# Mutating a nanobody against a bacterial radical SAM protein

The target is a bacterial radical SAM protein, or possibly one domain of it. Enzymes of this family use an iron-sulfur cluster and S-adenosylmethionine to start radical chemistry.

Target sequence: MAMIVDEQKLHTIIARPEPLPEPGTLSRAGKVFFVGGNLPVHETLETMFESFSMESTDLFHLSFGTHDDFFRGEEMARQIKKNFNVRLMGKIPYPAPAHTIERAYAAGVDMLDISAADMDSASPDERRSVRQDFRDSLAAAVRLLPRWSTASTLVLGAEPPATVMNDIDILLNAGVVPLVTLTTSASPYRSGDVAAVFAHLGSGWERHHATMKPFLPLISLTTPLVLAEKAGRLQSVINRIHDRHLLATSDLRRHLRVVPAKDSLDSAGL

The binder is a nanobody, numbered sequentially along the chain shown.

Starting nanobody: DVQLVESGGGLVQPGGSLRLSCAASESISGIKILAWYRQGPGEQRELVAVISRSDLTAYADSVKGRFTISRDNAKNMVYLLMSNLRPEDTAVYYCNRYGATPWGQGTQVTVSS

This is the structural model for those sequences.
Amino acid sequence: MAMIVDEQKLHTIIARPEPLPEPGTLSRAGKVFFVGGNLPVHETLETMFESFSMESTDLFHLSFGTHDDFFRGEEMARQIKKNFNVRLMGKIPYPAPAHTIERAYAAGVDMLDISAADMDSASPDERRSVRQDFRDSLAAAVRLLPRWSTASTLVLGAEPPATVMNDIDILLNAGVVPLVTLTTSASPYRSGDVAAVFAHLGSGWERHHATMKPFLPLISLTTPLVLAEKAGRLQSVINRIHDRHLLATSDLRRHLRVVPAKDSLDSAGL
Amino acid sequence: DVQLVESGGGLVQPGGSLRLSCAASESISGIKILAWYRQGPGEQRELVAVISRSDLTAYADSVKGRFTISRDNAKNMVYLLMSNLRPEDTAVYYCNRYGATPWGQGTQVTVSS
């Protein structure tokens, strides 16, 4: 699957880098439904099911949150897979032991992103230590999950372009799908640097024959990459339709009375 | 392939009630989402109500508070309880797995003023 940088999307993403939604939120963007794993399971599922019946969703993205949140995220994953016929991507923001990875997969997670939370304030030594711990965790996930079902998100801006491109190669050689997002704190970006990183990412996926189809809803939302045969006018029309859909689904947040579980559900016994 | 057969339609006065039934040929306990749709005269088919395996429900705005979907896995039945019926509820009603084809014959509901 050949993907190339679309210049108009590149300009848009550089002008307004958007991080992925915070853990503990419930939101939709494009064809992706983002779910915080620490949310109250029953109320969250009810709201998701109502919204899902109104608009199409191609991917659920579940943030497992901290170690303390994992068991609720597990239950959220089981309930999503019980009640929806949609792929589920999980995110674990810490180096997970093999047992945790096994439990996420058993709960119904189809793809698992294991990558650090925002490390912008971390020292270089802290970043190096965290990278090694994540590499060990990713190696475990590759052994336990189906081929190309393990991902890791790299943050451009937190690391320089050359470091990100090198890490893309390391991940691909290890059988891990690299994903790339931009941090808002490193703006403004030079478009040439960003284009080079995403061109390297797309060519890397192709060279390694990575299975990218399950990730396309997220890639379409967060990157300037498009399928080579669909670049240009057709992609521009699709993006306008997609953007109108995003605006309609953003109203879902007005219908959610969602707070972190520790803050909202102690009195209800939920 | 599960066969789903609708019944329970009829003629009713405005403000009346009907319960539609949908009988399945096989177990529905593993079916994640079951739905009722309707198609009025000269209109496109529209989703009316959905129910999940865990009995999560959602409704079209036009029927919220008046219609109730339920499922009985032991009897392999899906129901639509329609209350406070209005002339604009006049349609052929269809039961299916959410997003699936083909469609059955449906059951006609007519609300006459």

The site is mostly helical, spanning target residues 42–54 and 79–83, with Phe84 and Asn85 in an adjoining loop. Phe49 forms its greasy centre, touched by binder residues Ile33, Val50, Ser52 and Leu56. On the polar side, the Lys32 side chain hydrogen-bonds to the backbone of target Lys81 and Phe84, while Ser52, Arg53 and Ser54 bond to Asn83. Nothing here was tested in the laboratory: the structures and the effects on binding alike are model predictions. Each mutant is compared with the template, the best design so far.

## Lys32→His + Ser52→Thr

Affinity of the binder for the target following Lys32→His + Ser52→Thr, with the starting template as reference, is predicted to decrease sharply. In the template, Lys32 also lay against target Lys82 and Asn85, and Ser52 both touched and hydrogen-bonded Asn83. The model found no dependable placement for the mutant. Histidine's shorter, less strongly charged side chain may replace lysine poorly, though the mutations were not separated. The template was kept.

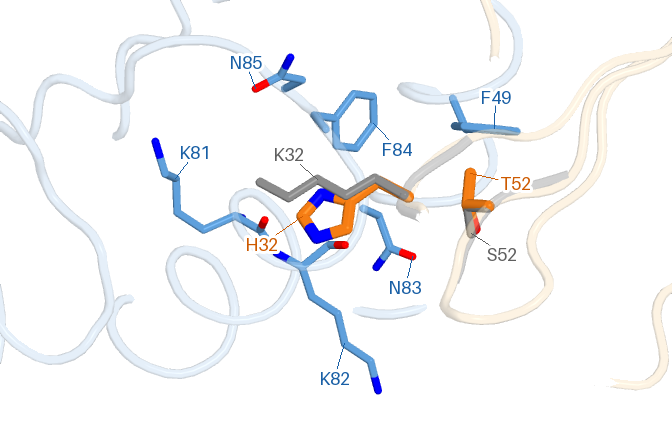
Lys32→His + Ser52→Thr near target Phe49, Lys81 and Asn83, with old side chains gray, new ones orange and target residues blue. Here and below, any dashes link polar atoms that lie close in one sampled model; the discussion ignores those that don't recur across predictions.

## Ile33→Pro + Ser52→Asn

When Ile33→Pro + Ser52→Asn is applied, contact with the target should weaken greatly, according to the model. Ile33 had rested on Phe49 and Phe52, and Ser52 on Phe49 and Asn83; the mutant could not be placed reliably. Proline stiffens the backbone, which may not suit this loop, but Ser52→Asn could be equally responsible. The template stood.

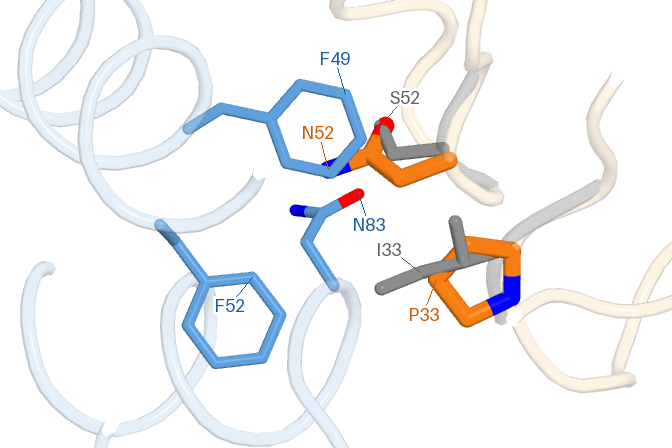
Ile33→Pro + Ser52→Asn, laid onto the earlier pose, near target Phe49, Phe52 and Asn83.

## Arg53→His + Leu56→Gln + Tyr98→Leu

Seemingly, the Arg53→His + Leu56→Gln + Tyr98→Leu variant's predicted affinity for the target, compared with that of the template, is much lower. Arg53 had covered Lys82, Leu56 had nestled among Leu45, Glu46, Phe49 and Asn83, and Tyr98 had met Phe52. No trustworthy pose emerged for the mutant. Swapping greasy leucine for polar glutamine beside Phe49 is a plausible contributor, one of three. The starting design remained the template.

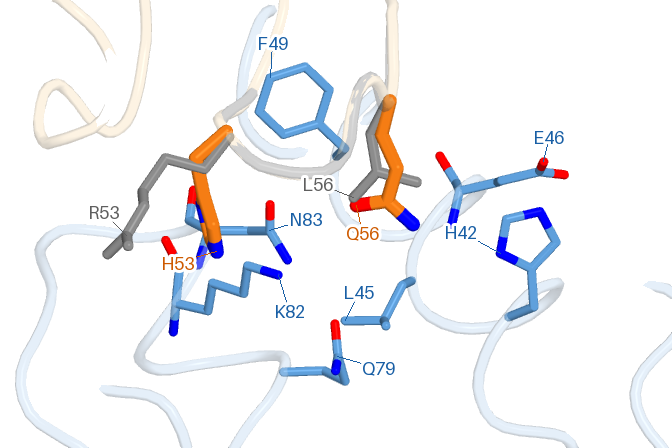
Arg53→His and Leu56→Gln, laid onto the earlier pose, near target Leu45, Phe49, Lys82 and Asn83.

## Ile33→Gln + Ile51→Leu + Leu56→Phe

My guess is that Ile33→Gln + Ile51→Leu + Leu56→Phe strengthens binding, as the model predicts, and this mutant became the new template. Gln33 kept its contact with Phe49 and gained a side-chain hydrogen bond to the backbone of Asn83. Phe56 held all of leucine's contacts and added His42, while residue 51 still only grazed Phe49. The binder also shifted, and Tyr98 left Phe52. Phenylalanine's larger aromatic surface probably helped, but the trio was judged together.

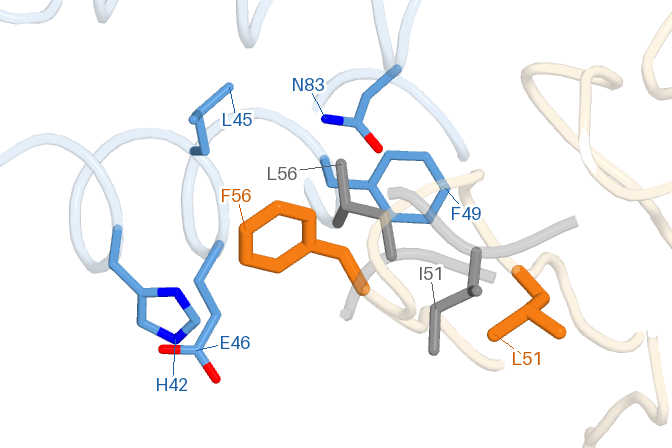
Ile51→Leu and Leu56→Phe near target His42, Leu45, Glu46, Phe49 and Asn83.

## Leu51→Ile + Phe56→His + Ala100→Gly

The way I see it, Leu51→Ile + Phe56→His + Ala100→Gly is a loss for predicted binding. His56 still touched Leu45, Glu46 and Phe49 but gave up His42 and Asn83, and in a shifted pose Ser54 lost its hydrogen bond to Gln79. Residue 51 made the same faint contact as before, and residue 100 touched nothing steadily. Histidine is smaller and more polar than phenylalanine, which may explain the poorer cover. The template was unchanged.

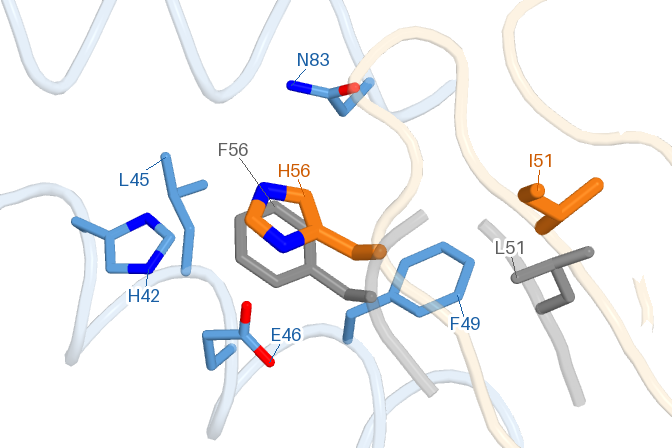
Leu51→Ile and Phe56→His near target His42, Leu45, Phe49 and Asn83.

## Lys32→Gln + Val50→Leu + Ala100→Asp

Affinity of the binder for the target following Lys32→Gln + Val50→Leu + Ala100→Asp, with the template as reference, is predicted to decrease. Yet Gln32 kept the hydrogen bonds to the backbone of Lys81 and Phe84, Leu50 added Ser53 to its contact with Phe49, and Gln33 and Tyr98 both reached Phe52. Asp100 had no steady partner. The contacts do not explain this result. The template carried on.

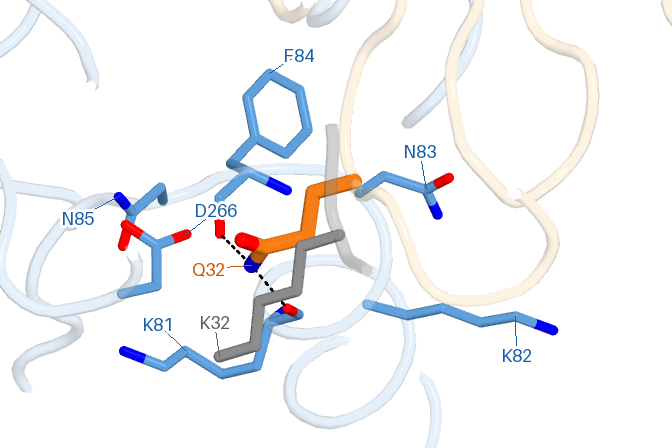
Lys32→Gln near target Lys81, Lys82, Asn83, Phe84 and Asn85.

## Tyr98→Leu + Gly99→Asp

When Tyr98→Leu + Gly99→Asp is applied, contact with the target should persist at about the same predicted strength. In this template Tyr98 lay against Leu256 and Val259, away from the main site; Leu98 merely grazed Phe52. Residue 99 had no steady contact either way. The tyrosine's contacts there were perhaps worth little. With no clear gain, the template stayed.

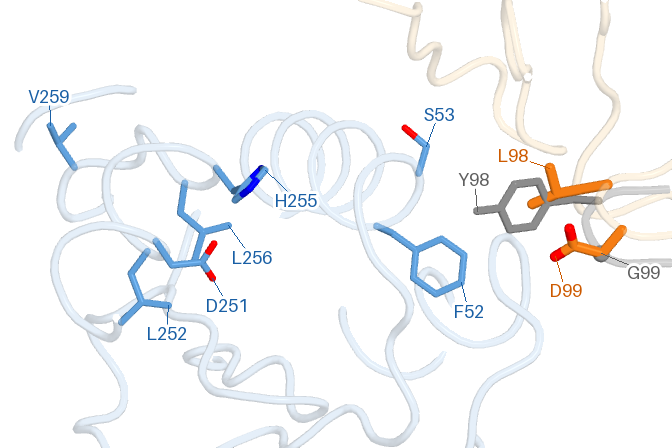
Tyr98→Leu + Gly99→Asp near target Phe52, Leu256 and Val259.

## Ser54→Thr + Ala58→Leu + Thr101→Ser

Seemingly, the Ser54→Thr + Ala58→Leu + Thr101→Ser variant's predicted affinity for the target, compared with that of the template, is far lower. Ser54 had hydrogen-bonded Gln79 and Asn83, and Ala58 had sat against Phe49; residue 101 had made no steady contact. The mutant's placement could not be trusted. Leucine's extra bulk at 58 may crowd the helix, but Ser54→Thr is also a candidate. The template held.

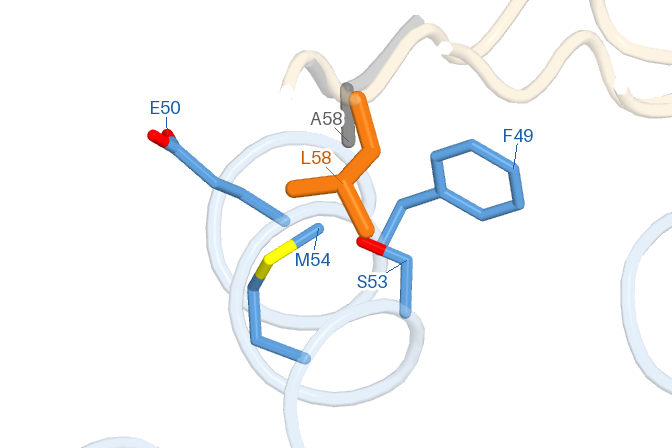
Ala58→Leu, laid onto the earlier pose, near target Phe49, Glu50, Ser53 and Met54.

## Val50→Ala + Gly99→Asp

My guess is that Val50→Ala + Gly99→Asp strengthens binding, in line with the prediction, and the mutant became the template. Ala50 still touched Phe49, while Gln33 and Tyr98 now reached Phe52. Asp99 made no steady contact. Alanine's smaller side chain may let the binder settle closer, though the pair was not separated.

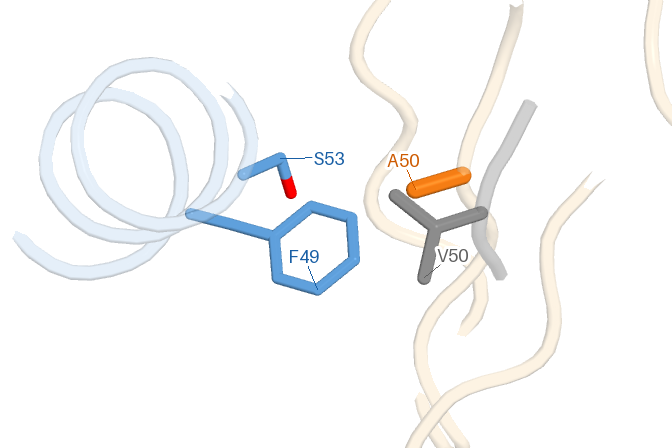
Val50→Ala near target Phe49 and Ser53.

## Gln33→Ile + Ala50→Val + Ala100→Gly

The way I see it, Gln33→Ile + Ala50→Val + Ala100→Gly is a large loss for predicted binding. Gln33 had touched Phe49 and Phe52 and hydrogen-bonded the backbone of Asn83, and Ala50 had met Phe49; the mutant gave no reliable pose. Isoleucine cannot make glutamine's side-chain hydrogen bond, a likely but unisolated cost. The template was retained.

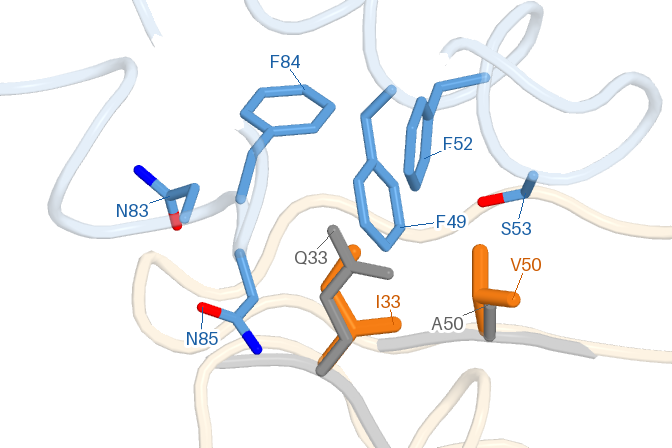
Gln33→Ile + Ala50→Val, laid onto the earlier pose, near target Phe49, Phe52 and Asn83.

## Gln33→Gly + Phe56→Trp + Tyr98→Ile

Affinity of the binder for the target following Gln33→Gly + Phe56→Trp + Tyr98→Ile, with the template as reference, is predicted to decrease steeply. Trp56 kept every phenylalanine contact and added a hydrogen bond to His42. Gly33, however, lost all steady contact, and Ile98 exchanged Phe52 and Ser53 for Phe49 as the pose moved. Glycine has no side chain with which to replace glutamine's contacts, which may matter most. The template survived.

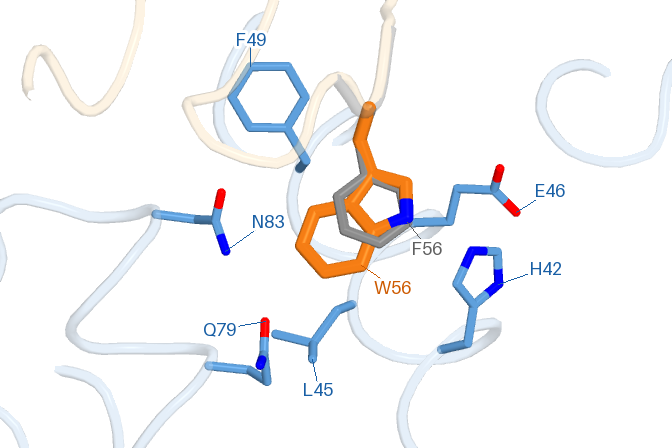
Phe56→Trp, with the old binder laid onto the new pose, near target His42, Leu45, Phe49 and Asn83.

## Leu51→Glu + Tyr98→Trp

When Leu51→Glu + Tyr98→Trp is applied, contact with the target should weaken severely, by the model's estimate. Leu51 had only skimmed Phe49, while Tyr98 had touched Phe52 and Ser53 and hydrogen-bonded the backbone of Phe52. No credible pose was found. Glu51 brings negative charge towards a greasy patch flanked by acidic Glu46 and Glu50, a possible cause, though Trp98 may contribute. The template remained.

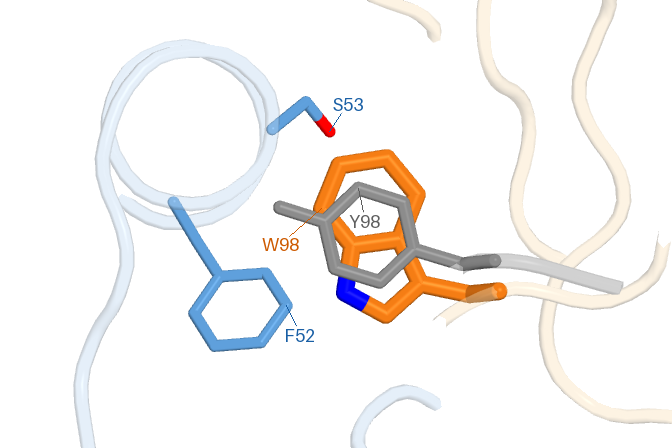
Tyr98→Trp, laid onto the earlier pose, near target Phe52 and Ser53.

## Gly30→Asn + Tyr98→Lys + Ala100→Gly

Seemingly, the Gly30→Asn + Tyr98→Lys + Ala100→Gly variant's predicted affinity for the target, compared with that of the template, is higher, and it became the new template. Lys98 only brushed Phe52 and Ser53, losing tyrosine's hydrogen bond, and Gln33 left Phe52. Residues 30 and 100 had no steady contact before or after. The contacts do not explain the gain.

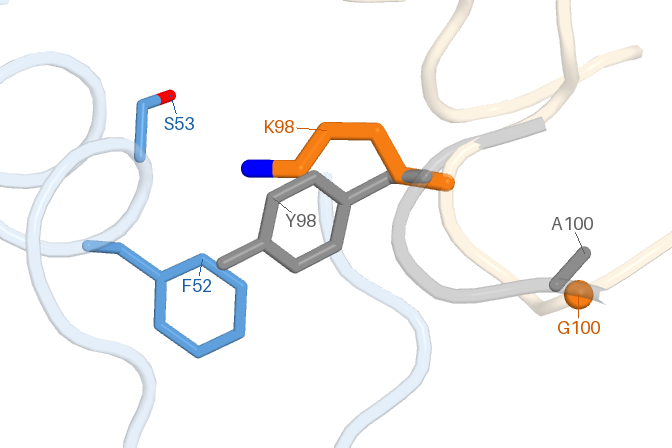
Tyr98→Lys + Ala100→Gly near target Phe52 and Ser53.

## Ser52→Tyr + Arg53→Gln + Ser54→Thr

My guess is that Ser52→Tyr + Arg53→Gln + Ser54→Thr weakens binding badly, as predicted. These positions had gripped Asn83 together, with Arg53 also covering Lys82 and Ser54 bonding Gln79. The mutant had no dependable pose. Tyrosine is much bulkier than serine and may not fit against Phe49 and Asn83, but the three mutations cannot be told apart. The template was kept.

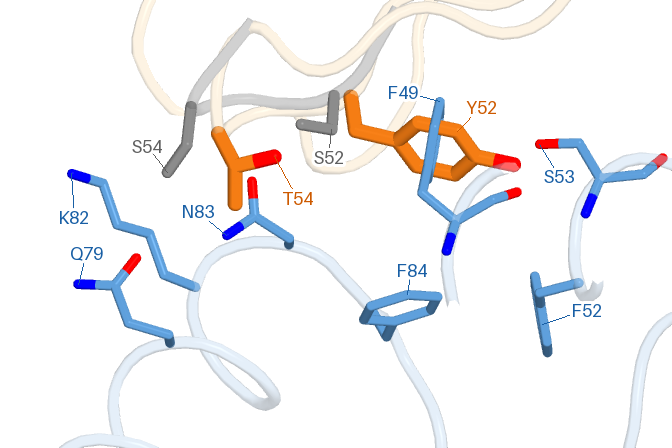
Ser52→Tyr and Ser54→Thr, laid onto the earlier pose, near target Phe49, Gln79, Lys82 and Asn83.

## The best design

The best design is the Gly30→Asn + Tyr98→Lys + Ala100→Gly mutant, which also carries Gln33, Ala50, Leu51, Phe56 and Asp99 from earlier rounds. Its predicted binding is far stronger than the starting nanobody's.

Final nanobody: DVQLVESGGGLVQPGGSLRLSCAASESISNIKQLAWYRQGPGEQRELVAALSRSDFTAYADSVKGRFTISRDNAKNMVYLLMSNLRPEDTAVYYCNRKDGTPWGQGTQVTVSS

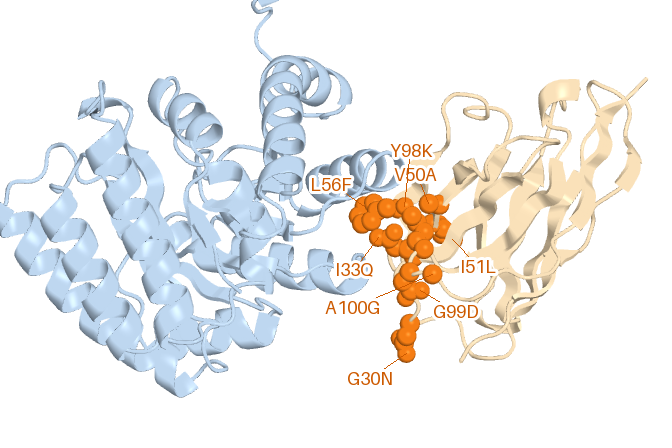
The whole final complex, with the target pale blue, the binder pale orange and side chains that differ from the start as orange spheres.

## What this target wants from a binder

The predictions favor a greasy, aromatic side chain at binder position 56, over target Leu45 and Phe49. Phenylalanine served best there; glutamine, histidine and tryptophan all appeared in weaker mutants, though never alone. Position 33 favors glutamine, which can touch Phe49 and bond to the backbone of Asn83. Position 50 seems to want something small, such as alanine.

Around Asn83, the predictions favor keeping Ser52, Arg53 and Ser54: every mutant that altered them fared much worse, always in company with other changes. Lys32 also looks worth keeping, since neither histidine nor glutamine appeared in an improved mutant. Bulk at position 58 and negative charge at 51 are best avoided, each on the evidence of one combined mutant.

Position 98 is harder to read. Lysine came with a gain despite its thin contacts, so contact alone is an incomplete guide there.